# Design review of an antibody Fv against YcgZ

The target was the regulatory protein YcgZ from Enterobacteriaceae.

Target sequence: MLFIQQSPRYFAKANLPTQQETLGEIVTEILKDGRNLSRKSLCAKLLCRLEHATGEEEQKHYNALIGLLFE

Starting Fv, numbered sequentially along each chain: VH: QVQLQQSGPRLVRPSQTLSLTCAISGDSVDNLAVSWSWIRQSPSRGLEWLGRTRFGDDVKNDYAVSVKSRITVNPDTSRNQFTLQLNSVTPEDTALYYCARMSRVIIPGLIRAFAYWGQGTLVTVSS VL: QSALTQPASVSGSPGQSITISCTGTSSAGVDLNTANWYQQHPDKAPKVLLYEVSKRPSGVSSRFSGSKSGNTASLTISGLQAEDQADYHCSSRLSNYTWVFGGGTKLTVL

Modelled complex:
């Protein structure tokens, strides 16, 4: 069993996920919680992540994804 | 288009509960993209953000540390409004009270600022 | 004491530029990337001038501009006009995701 621990500097600098990766994570969370997958439930998860985001690039990332959900 | 209309008593005795209502038109209180806040203003303290309610998976509320032990903000989807309850008031709670909407996101038509305000309610706490 | 400090008053003459500062205390966890500015005339609710430091909502004059340097956000009003006489408030988010306002600045147009 290998757990690879990445440094905070590497993680912060290199590791904004793609939009596809973030959506995949959130869909997985919703389905594991036993909740309905919908624009509303996706948006609720993204808003929570946006509120806890600490950096400008992370905030832009989540805001852009939320924008895709509001036509 | 979005309008916030406040109502509630203007005189409250010390130790009682201050209760105000903000009725919403042109938007829904359960709109996920926004939050609904109470803000007050007095000559000695200026503008003070008191707290907000917002929808997500569940209703969530956030309160300023200065009032968190006494404040409740509740949405009411059936009446499309939200309320402020501030318990155990003192004369220091005398202020002009506003409700306001802020976007939680930046997309066309929404900005992360208090862009919509109610008309204000001057509440006096006095014997 | 507020986590955001503004000067109590500023003044300027028509046509001049003035700047109002809004300084966060380091202990309060102020996120000035979220800084907003509001204009308030007597007996009226505040009106948004700027959000996220420097962004102007539709309908706000380009005479209003904003910037941030270090732990200070600034509102600059160029081409000062009589109707700019008002109170000006900054606000920002704290690290606990709540909001705070500065104490306000009274602008007098001479």

All structures and all shifts in binding were computed predictions, and none was checked by experiment.

## Heavy CDR-H3 and CDR-H2

Trial 1 made the CDR-H3 swap heavy p.Arg104Gly, which ranked lower than the starting design. The arginine had rested against target Leu47 and formed a salt bridge with target Glu51. Glycine has no side chain for either role and makes a loop more flexible, which may explain the drop, although the variant could not be placed reliably on the target. The start remained the running best.

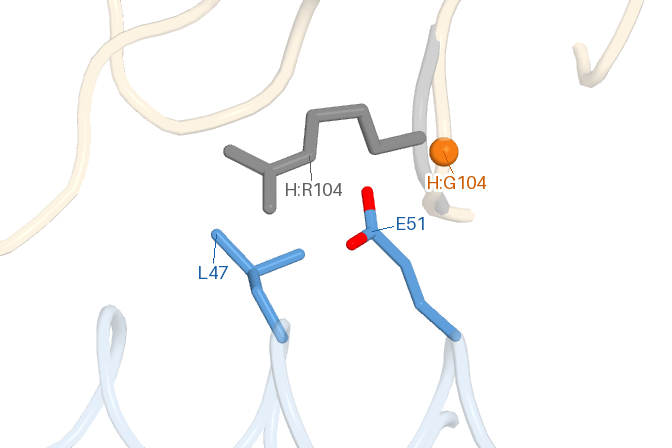
Heavy p.Arg104Gly is overlaid on the earlier pose near target Leu47 and Glu51, with the old side chain gray, the new residue orange and target residues blue. Throughout, dashed lines are the polar contacts of just the one model drawn; the description keeps to bonds found in a majority of the models.

In trial 2, heavy p.Asp57Tyr in CDR-H2 was predicted to be tolerated, ranking about level with the start. Aspartate had lain against target Arg35 and paired its charge with target Arg35 and Lys45. Tyrosine kept only the packing against Arg35, suggesting that the salt bridges added little or that the ring made up for them. The swap was not kept.

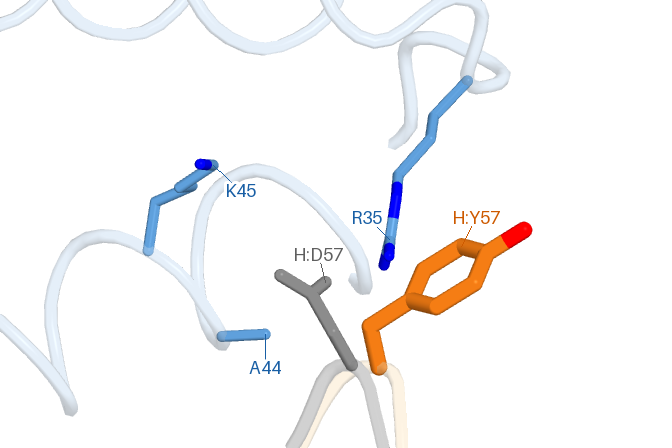
Heavy p.Asp57Tyr is shown with target Arg35, Ala44 and Lys45.

Heavy p.Gly56Tyr, next door in CDR-H2, scored below the running best in trial 3 and was dropped. Glycine had only grazed Ala44 on a target helix, and the variant gave no dependable model of the complex. There may have been too little room for a ring.

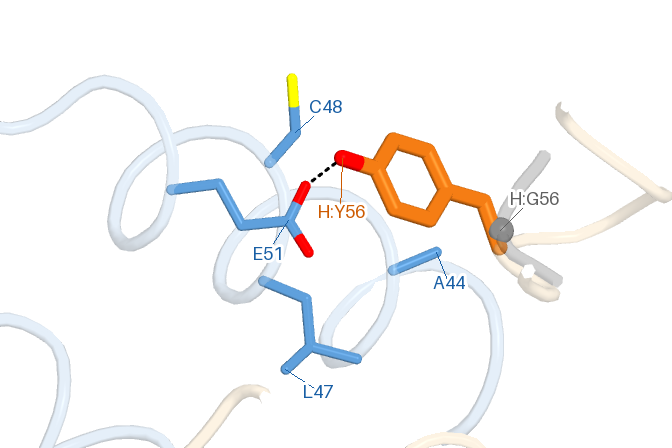
Heavy p.Gly56Tyr is shown with target Ala44, Leu47, Cys48 and Glu51.

Trial 4 returned to CDR-H3 with heavy p.Arg104His, which came out behind in the prediction. Its contacts were uncertain, but histidine is shorter than arginine and mostly neutral, so it probably could not both cover target Leu47 and pair with target Glu51. Together with the glycine result, this pointed to a need for length and positive charge. Arginine stayed.

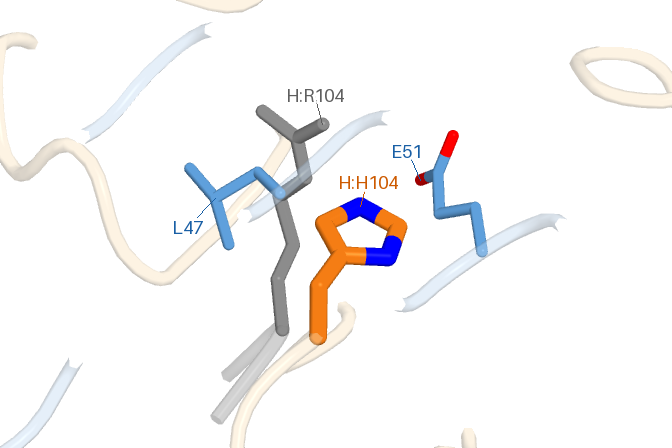
Heavy p.Arg104His appears beside target Leu47 and Glu51.

Trial 5, heavy p.Gly56Ala in CDR-H2, was predicted to be damaging and was set aside. Even a methyl group at this glancing contact with target Ala44 left the binding geometry unresolved. Since alanine and tyrosine both ranked lower, the position may have had no space for any side chain, or the loop may have needed a backbone shape that favors glycine.

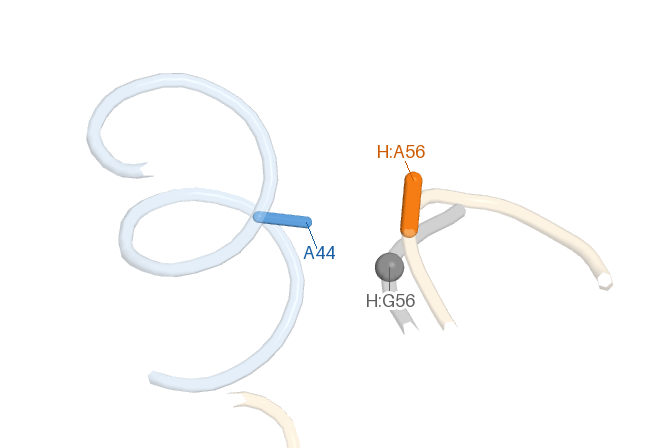
Heavy p.Gly56Ala appears beside target Ala44.

## Around target Glu51 and His52

In trial 6, the CDR-H2 swap heavy p.Arg54Tyr ranked higher than the start. Arginine had formed a salt bridge with target Glu51, whereas tyrosine made no consistent contact with the target. Elsewhere, heavy Arg104 shifted its packing from target Leu47 to Glu51, and heavy Val105 moved from target Ile66 to Leu47. Heavy Leu32 picked up target Ala44, while heavy Ala33 lost target Phe70.

The contacts gave no direct explanation for the gain. Heavy Arg52 and Arg104 already paired with target Glu51, so removing another arginine may have eased a crowding of positive charge. This variant became the running best.

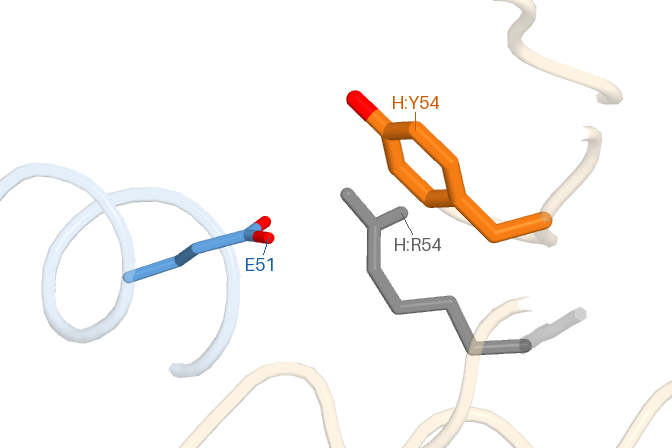
Heavy p.Arg54Tyr is shown with target Glu51.

Light p.Tyr97Ile, in CDR-L3, came out about even with the new running best in trial 7. Isoleucine leaned on target His52 as tyrosine had, suggesting that a bulky aliphatic group could stand in for the ring. Heavy Arg104 replaced heavy Val105 against target Leu47, heavy Leu32 lost target Ala44, and heavy Asp57 lost its salt bridge to target Lys45. Tyrosine was retained.

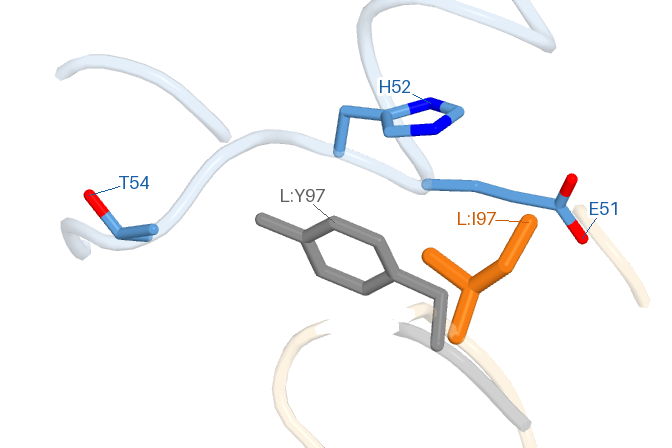
Light p.Tyr97Ile is shown with target Glu51, His52 and Thr54.

Trial 8 introduced heavy p.Arg112Met in CDR-H3, a swap expected to hurt binding. Arginine had only brushed target Glu51, and the variant could not be positioned with confidence, so the contacts did not account for the loss. Methionine is long but uncharged, so a longer-range attraction to the glutamate may have been lost. The running best was unchanged.

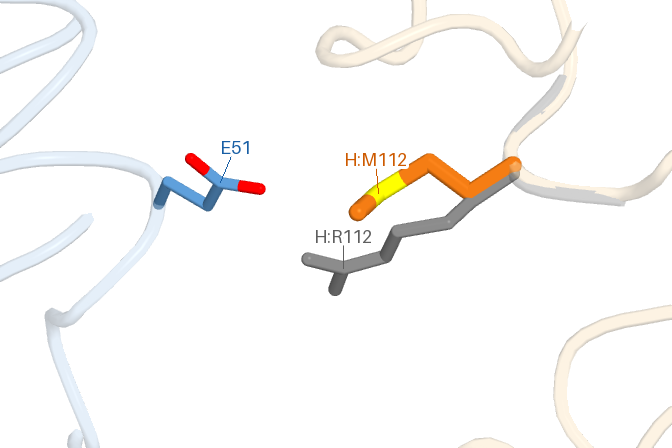
Heavy p.Arg112Met is overlaid on the earlier pose near target Glu51.

With light p.Tyr97Asn in CDR-L3, trial 9 scored below the running best and was not carried forward. No trustworthy geometry emerged for the variant. Asparagine is smaller and more polar than tyrosine or isoleucine, and it probably offered a poorer surface to target His52.

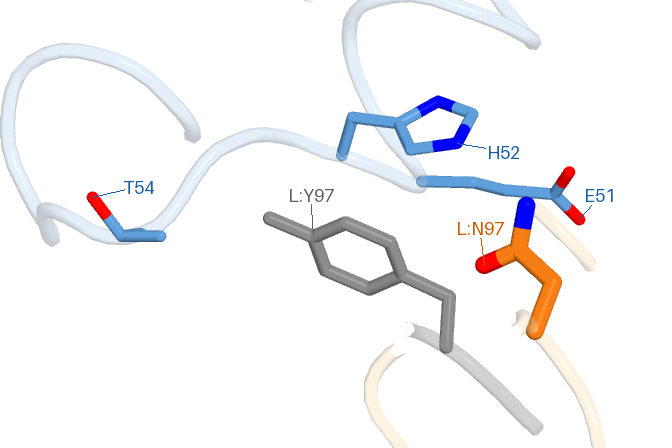
Light p.Tyr97Asn appears with target Glu51, His52 and Thr54.

## Heavy CDR-H2 and the target loop at Arg35

Trial 10, heavy p.Asp58Glu, left the ranking essentially unchanged. Both acids formed a salt bridge with target Arg35, whose flexible side chain presumably accommodated the extra methylene. Heavy Arg112 also gained a hydrogen bond to the backbone of target Glu51, with no evident benefit. The swap was not adopted.

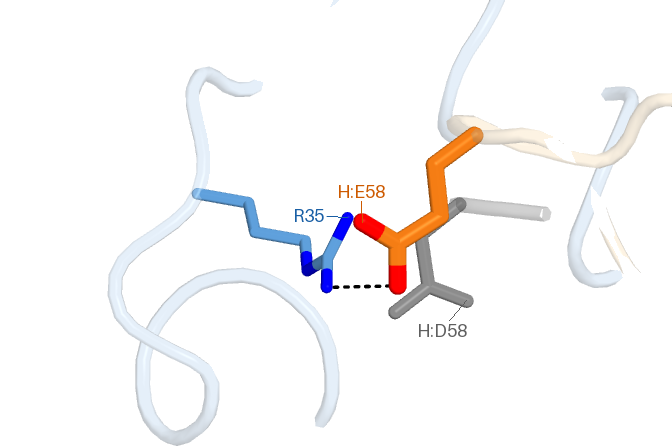
Heavy p.Asp58Glu is shown with target Arg35.

Heavy p.Asp57Gln was predicted to be tolerated in trial 11, with no clear gain or loss. Aspartate had paired with target Arg35 and Lys45 but also sat near the like charge of target Asp33. Glutamine instead hydrogen-bonded to Asp33 and lay against Lys45, and heavy Arg112 again reached the backbone of target Glu51. Lost attraction and relieved repulsion may have balanced, which would also fit the neutral result with tyrosine. Aspartate stayed.

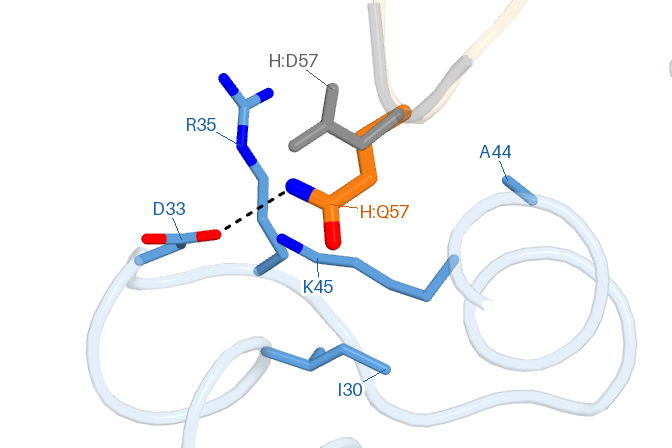
Heavy p.Asp57Gln is shown with target Ile30, Asp33, Arg35, Ala44 and Lys45.

## Light CDR-L3 and heavy CDR-H1

In trial 12, light p.Tyr97Thr ranked lower and was discarded. The prediction did not settle on an arrangement for this variant. Threonine branches like isoleucine but is smaller and carries a hydroxyl. Across the residues tried here, the likeliest reading was that packing against target His52 needed a sizeable nonpolar surface, aromatic or not.

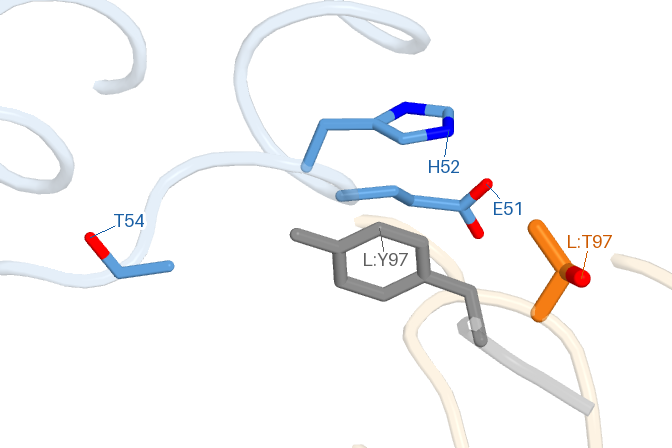
Light p.Tyr97Thr appears with target Glu51, His52 and Thr54.

The CDR-H1 swap in trial 13, heavy p.Leu32Tyr, came out behind in the prediction. Leucine had nestled against target Lys40, Cys43 and Ala44, while the placement of the tyrosine variant was unreliable. A longer, rigid ring with a polar tip may have fitted this patch poorly. Leucine was kept.

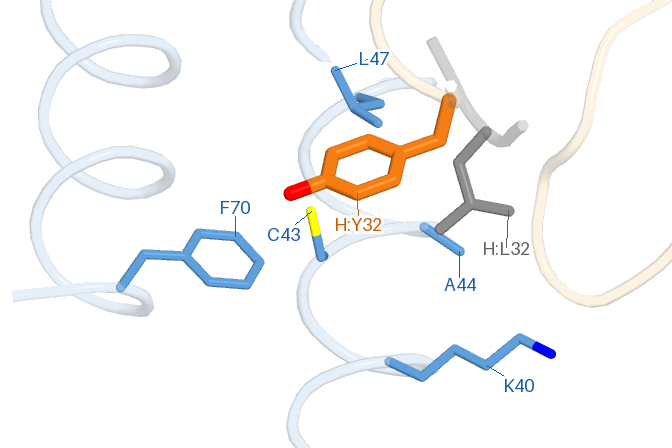
Heavy p.Leu32Tyr is shown with target Lys40, Cys43, Ala44, Leu47 and Phe70.

Trial 14 tested light p.Arg93Lys in CDR-L3, and it was predicted to be damaging. Arginine had donated a hydrogen bond to the backbone of target Glu51, and the lysine variant yielded no convincing complex. Because the charge was preserved, the reach and hydrogen-bonding geometry of the guanidinium group probably mattered. The swap was left out.

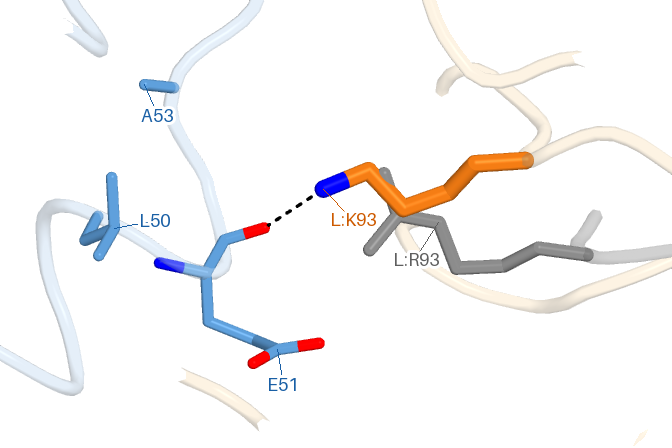
Light p.Arg93Lys is shown with target Leu50, Glu51 and Ala53.

## Heavy loops against the target helices

Heavy p.Ile107Leu, in CDR-H3, scored above the running best in trial 15. Isoleucine had made only marginal contact with target Asn63, whereas leucine settled against target Phe70. Heavy Arg104 regained target Leu47 and heavy Val105 regained target Ile66, both giving up packing against target Glu51. Heavy Arg112 added a hydrogen bond to target Gln59.

Moving the side chain's branch point away from the backbone may have let the loop sit better on the target's hydrophobic surface. The swap joined heavy p.Arg54Tyr in the running best.

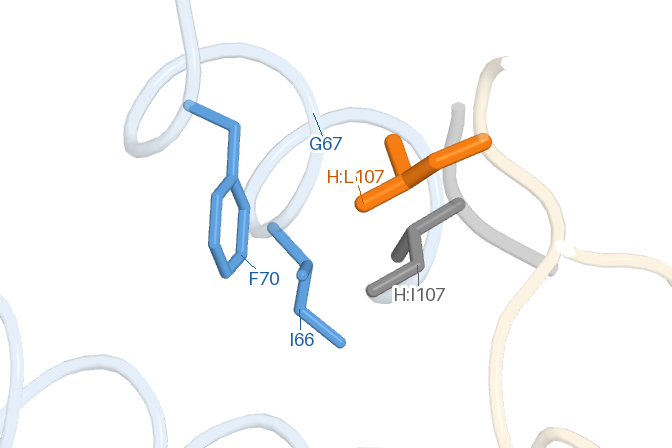
Heavy p.Ile107Leu is shown with target Ile66, Gly67 and Phe70, with the earlier binder overlaid on the new pose.

In trial 16, heavy p.Arg52Tyr in CDR-H2 ranked far lower and was rejected. It removed a salt bridge to target Glu51 and left no well-defined binding mode. The same substitution had been favorable at heavy position 54, so the arginines were apparently not equivalent. Heavy Arg52 may have been the better-placed partner, or it may have mattered more once heavy Arg54 was gone.

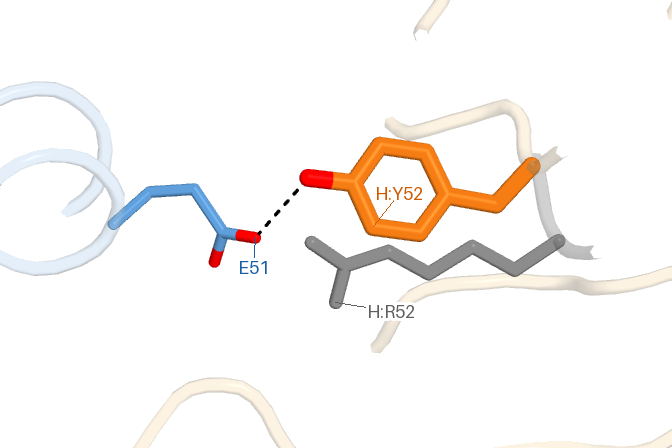
Heavy p.Arg52Tyr appears beside target Glu51.

Trial 17 made heavy p.Val105Asn in CDR-H3, which was expected to hurt binding severely. Valine had been tucked among target Leu50, Asn63 and Ile66, and the variant's contacts could not be established. Asparagine is similar in size, so the likely cost was placing a polar amide in a largely hydrophobic site. Valine remained.

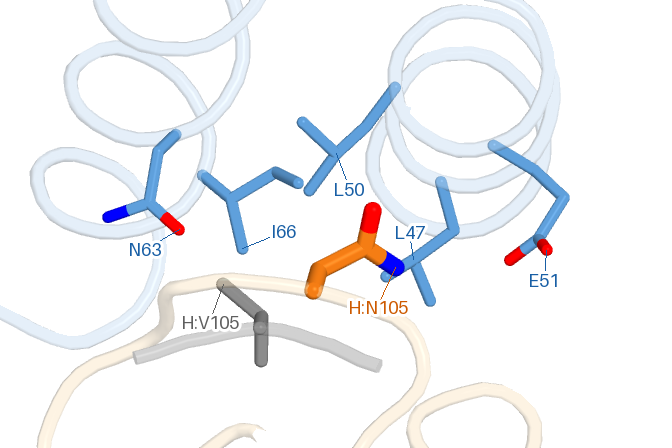
Heavy p.Val105Asn is overlaid on the earlier pose among target Leu47, Leu50, Glu51, Asn63 and Ile66.

The neighboring CDR-H3 swap, heavy p.Ile106Ser, was predicted to be advantageous in trial 18. Both residues hydrogen-bonded to target Asn63 through their backbone, so the local contact did not explain the gain. Farther away, light Asp31 gained a hydrogen bond to target Gln59, and light Asn33 came to rest on target Glu56. Shedding a hydrophobic side chain with no packing role on the target may have let CDR-L1 approach more closely. The swap was carried forward.

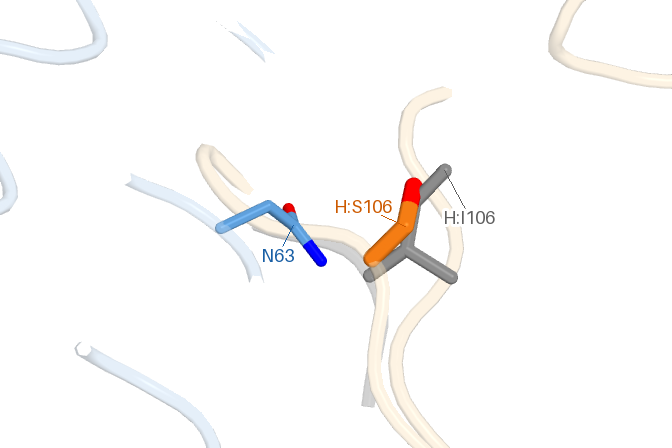
Heavy p.Ile106Ser is shown with target Asn63.

## The whole interface

The best design overall combined heavy p.Arg54Tyr, p.Ile106Ser and p.Ile107Leu. It ranked far higher than the start, and its interface was predicted with moderate confidence.

Final Fv: VH: QVQLQQSGPRLVRPSQTLSLTCAISGDSVDNLAVSWSWIRQSPSRGLEWLGRTYFGDDVKNDYAVSVKSRITVNPDTSRNQFTLQLNSVTPEDTALYYCARMSRVSLPGLIRAFAYWGQGTLVTVSS VL: QSALTQPASVSGSPGQSITISCTGTSSAGVDLNTANWYQQHPDKAPKVLLYEVSKRPSGVSSRFSGSKSGNTASLTISGLQAEDQADYHCSSRLSNYTWVFGGGTKLTVL

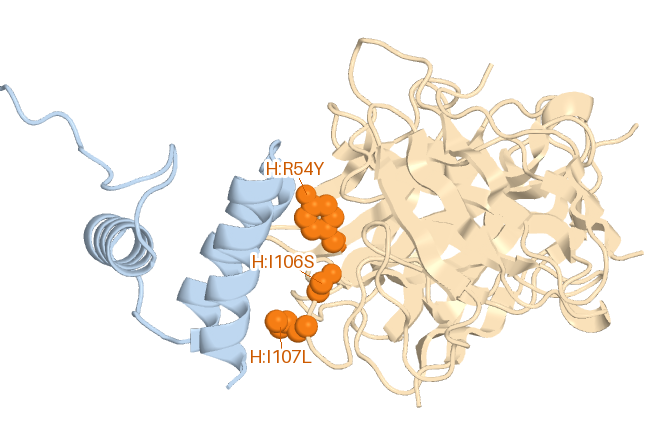
The final complex is shown with the target pale blue, the binder pale orange and the side chains that differ from the start as orange spheres.

## What the predictions favored against YcgZ

The predictions favored well-placed arginines around target Glu51. Heavy Arg52 and Arg104 supplied salt bridges, while light Arg93 hydrogen-bonded to the backbone of target Glu51 and Ala53, and even lysine ranked lower there. Heavy Arg112, which ended up bonded to target Gln59, was preferred to methionine. More positive charge was not always better, since tyrosine outranked arginine at heavy position 54. Heavy Asp62 in the framework lay near the like charge of target Glu51, a possible liability that went untested.

Along the target helices, the preference was for aliphatic side chains: heavy Val105 against target Leu47, Leu50, Asn63 and Ile66, and heavy Leu107 against target Gly67 and Phe70. Between them, heavy position 106 worked through its backbone and did better as a small, polar serine. Light position 97 favored tyrosine or isoleucine against target His52. The region near target Arg35 was more permissive, accepting tyrosine or glutamine at heavy position 57 and glutamate at heavy position 58, though without gain.

The changes to avoid, by these predictions, were replacing the retained interface arginines, adding a side chain at heavy Gly56, enlarging heavy Leu32 to tyrosine, and putting small polar residues at heavy position 105 or light position 97. The steepest predicted losses came from the swaps at heavy Arg52 and Val105.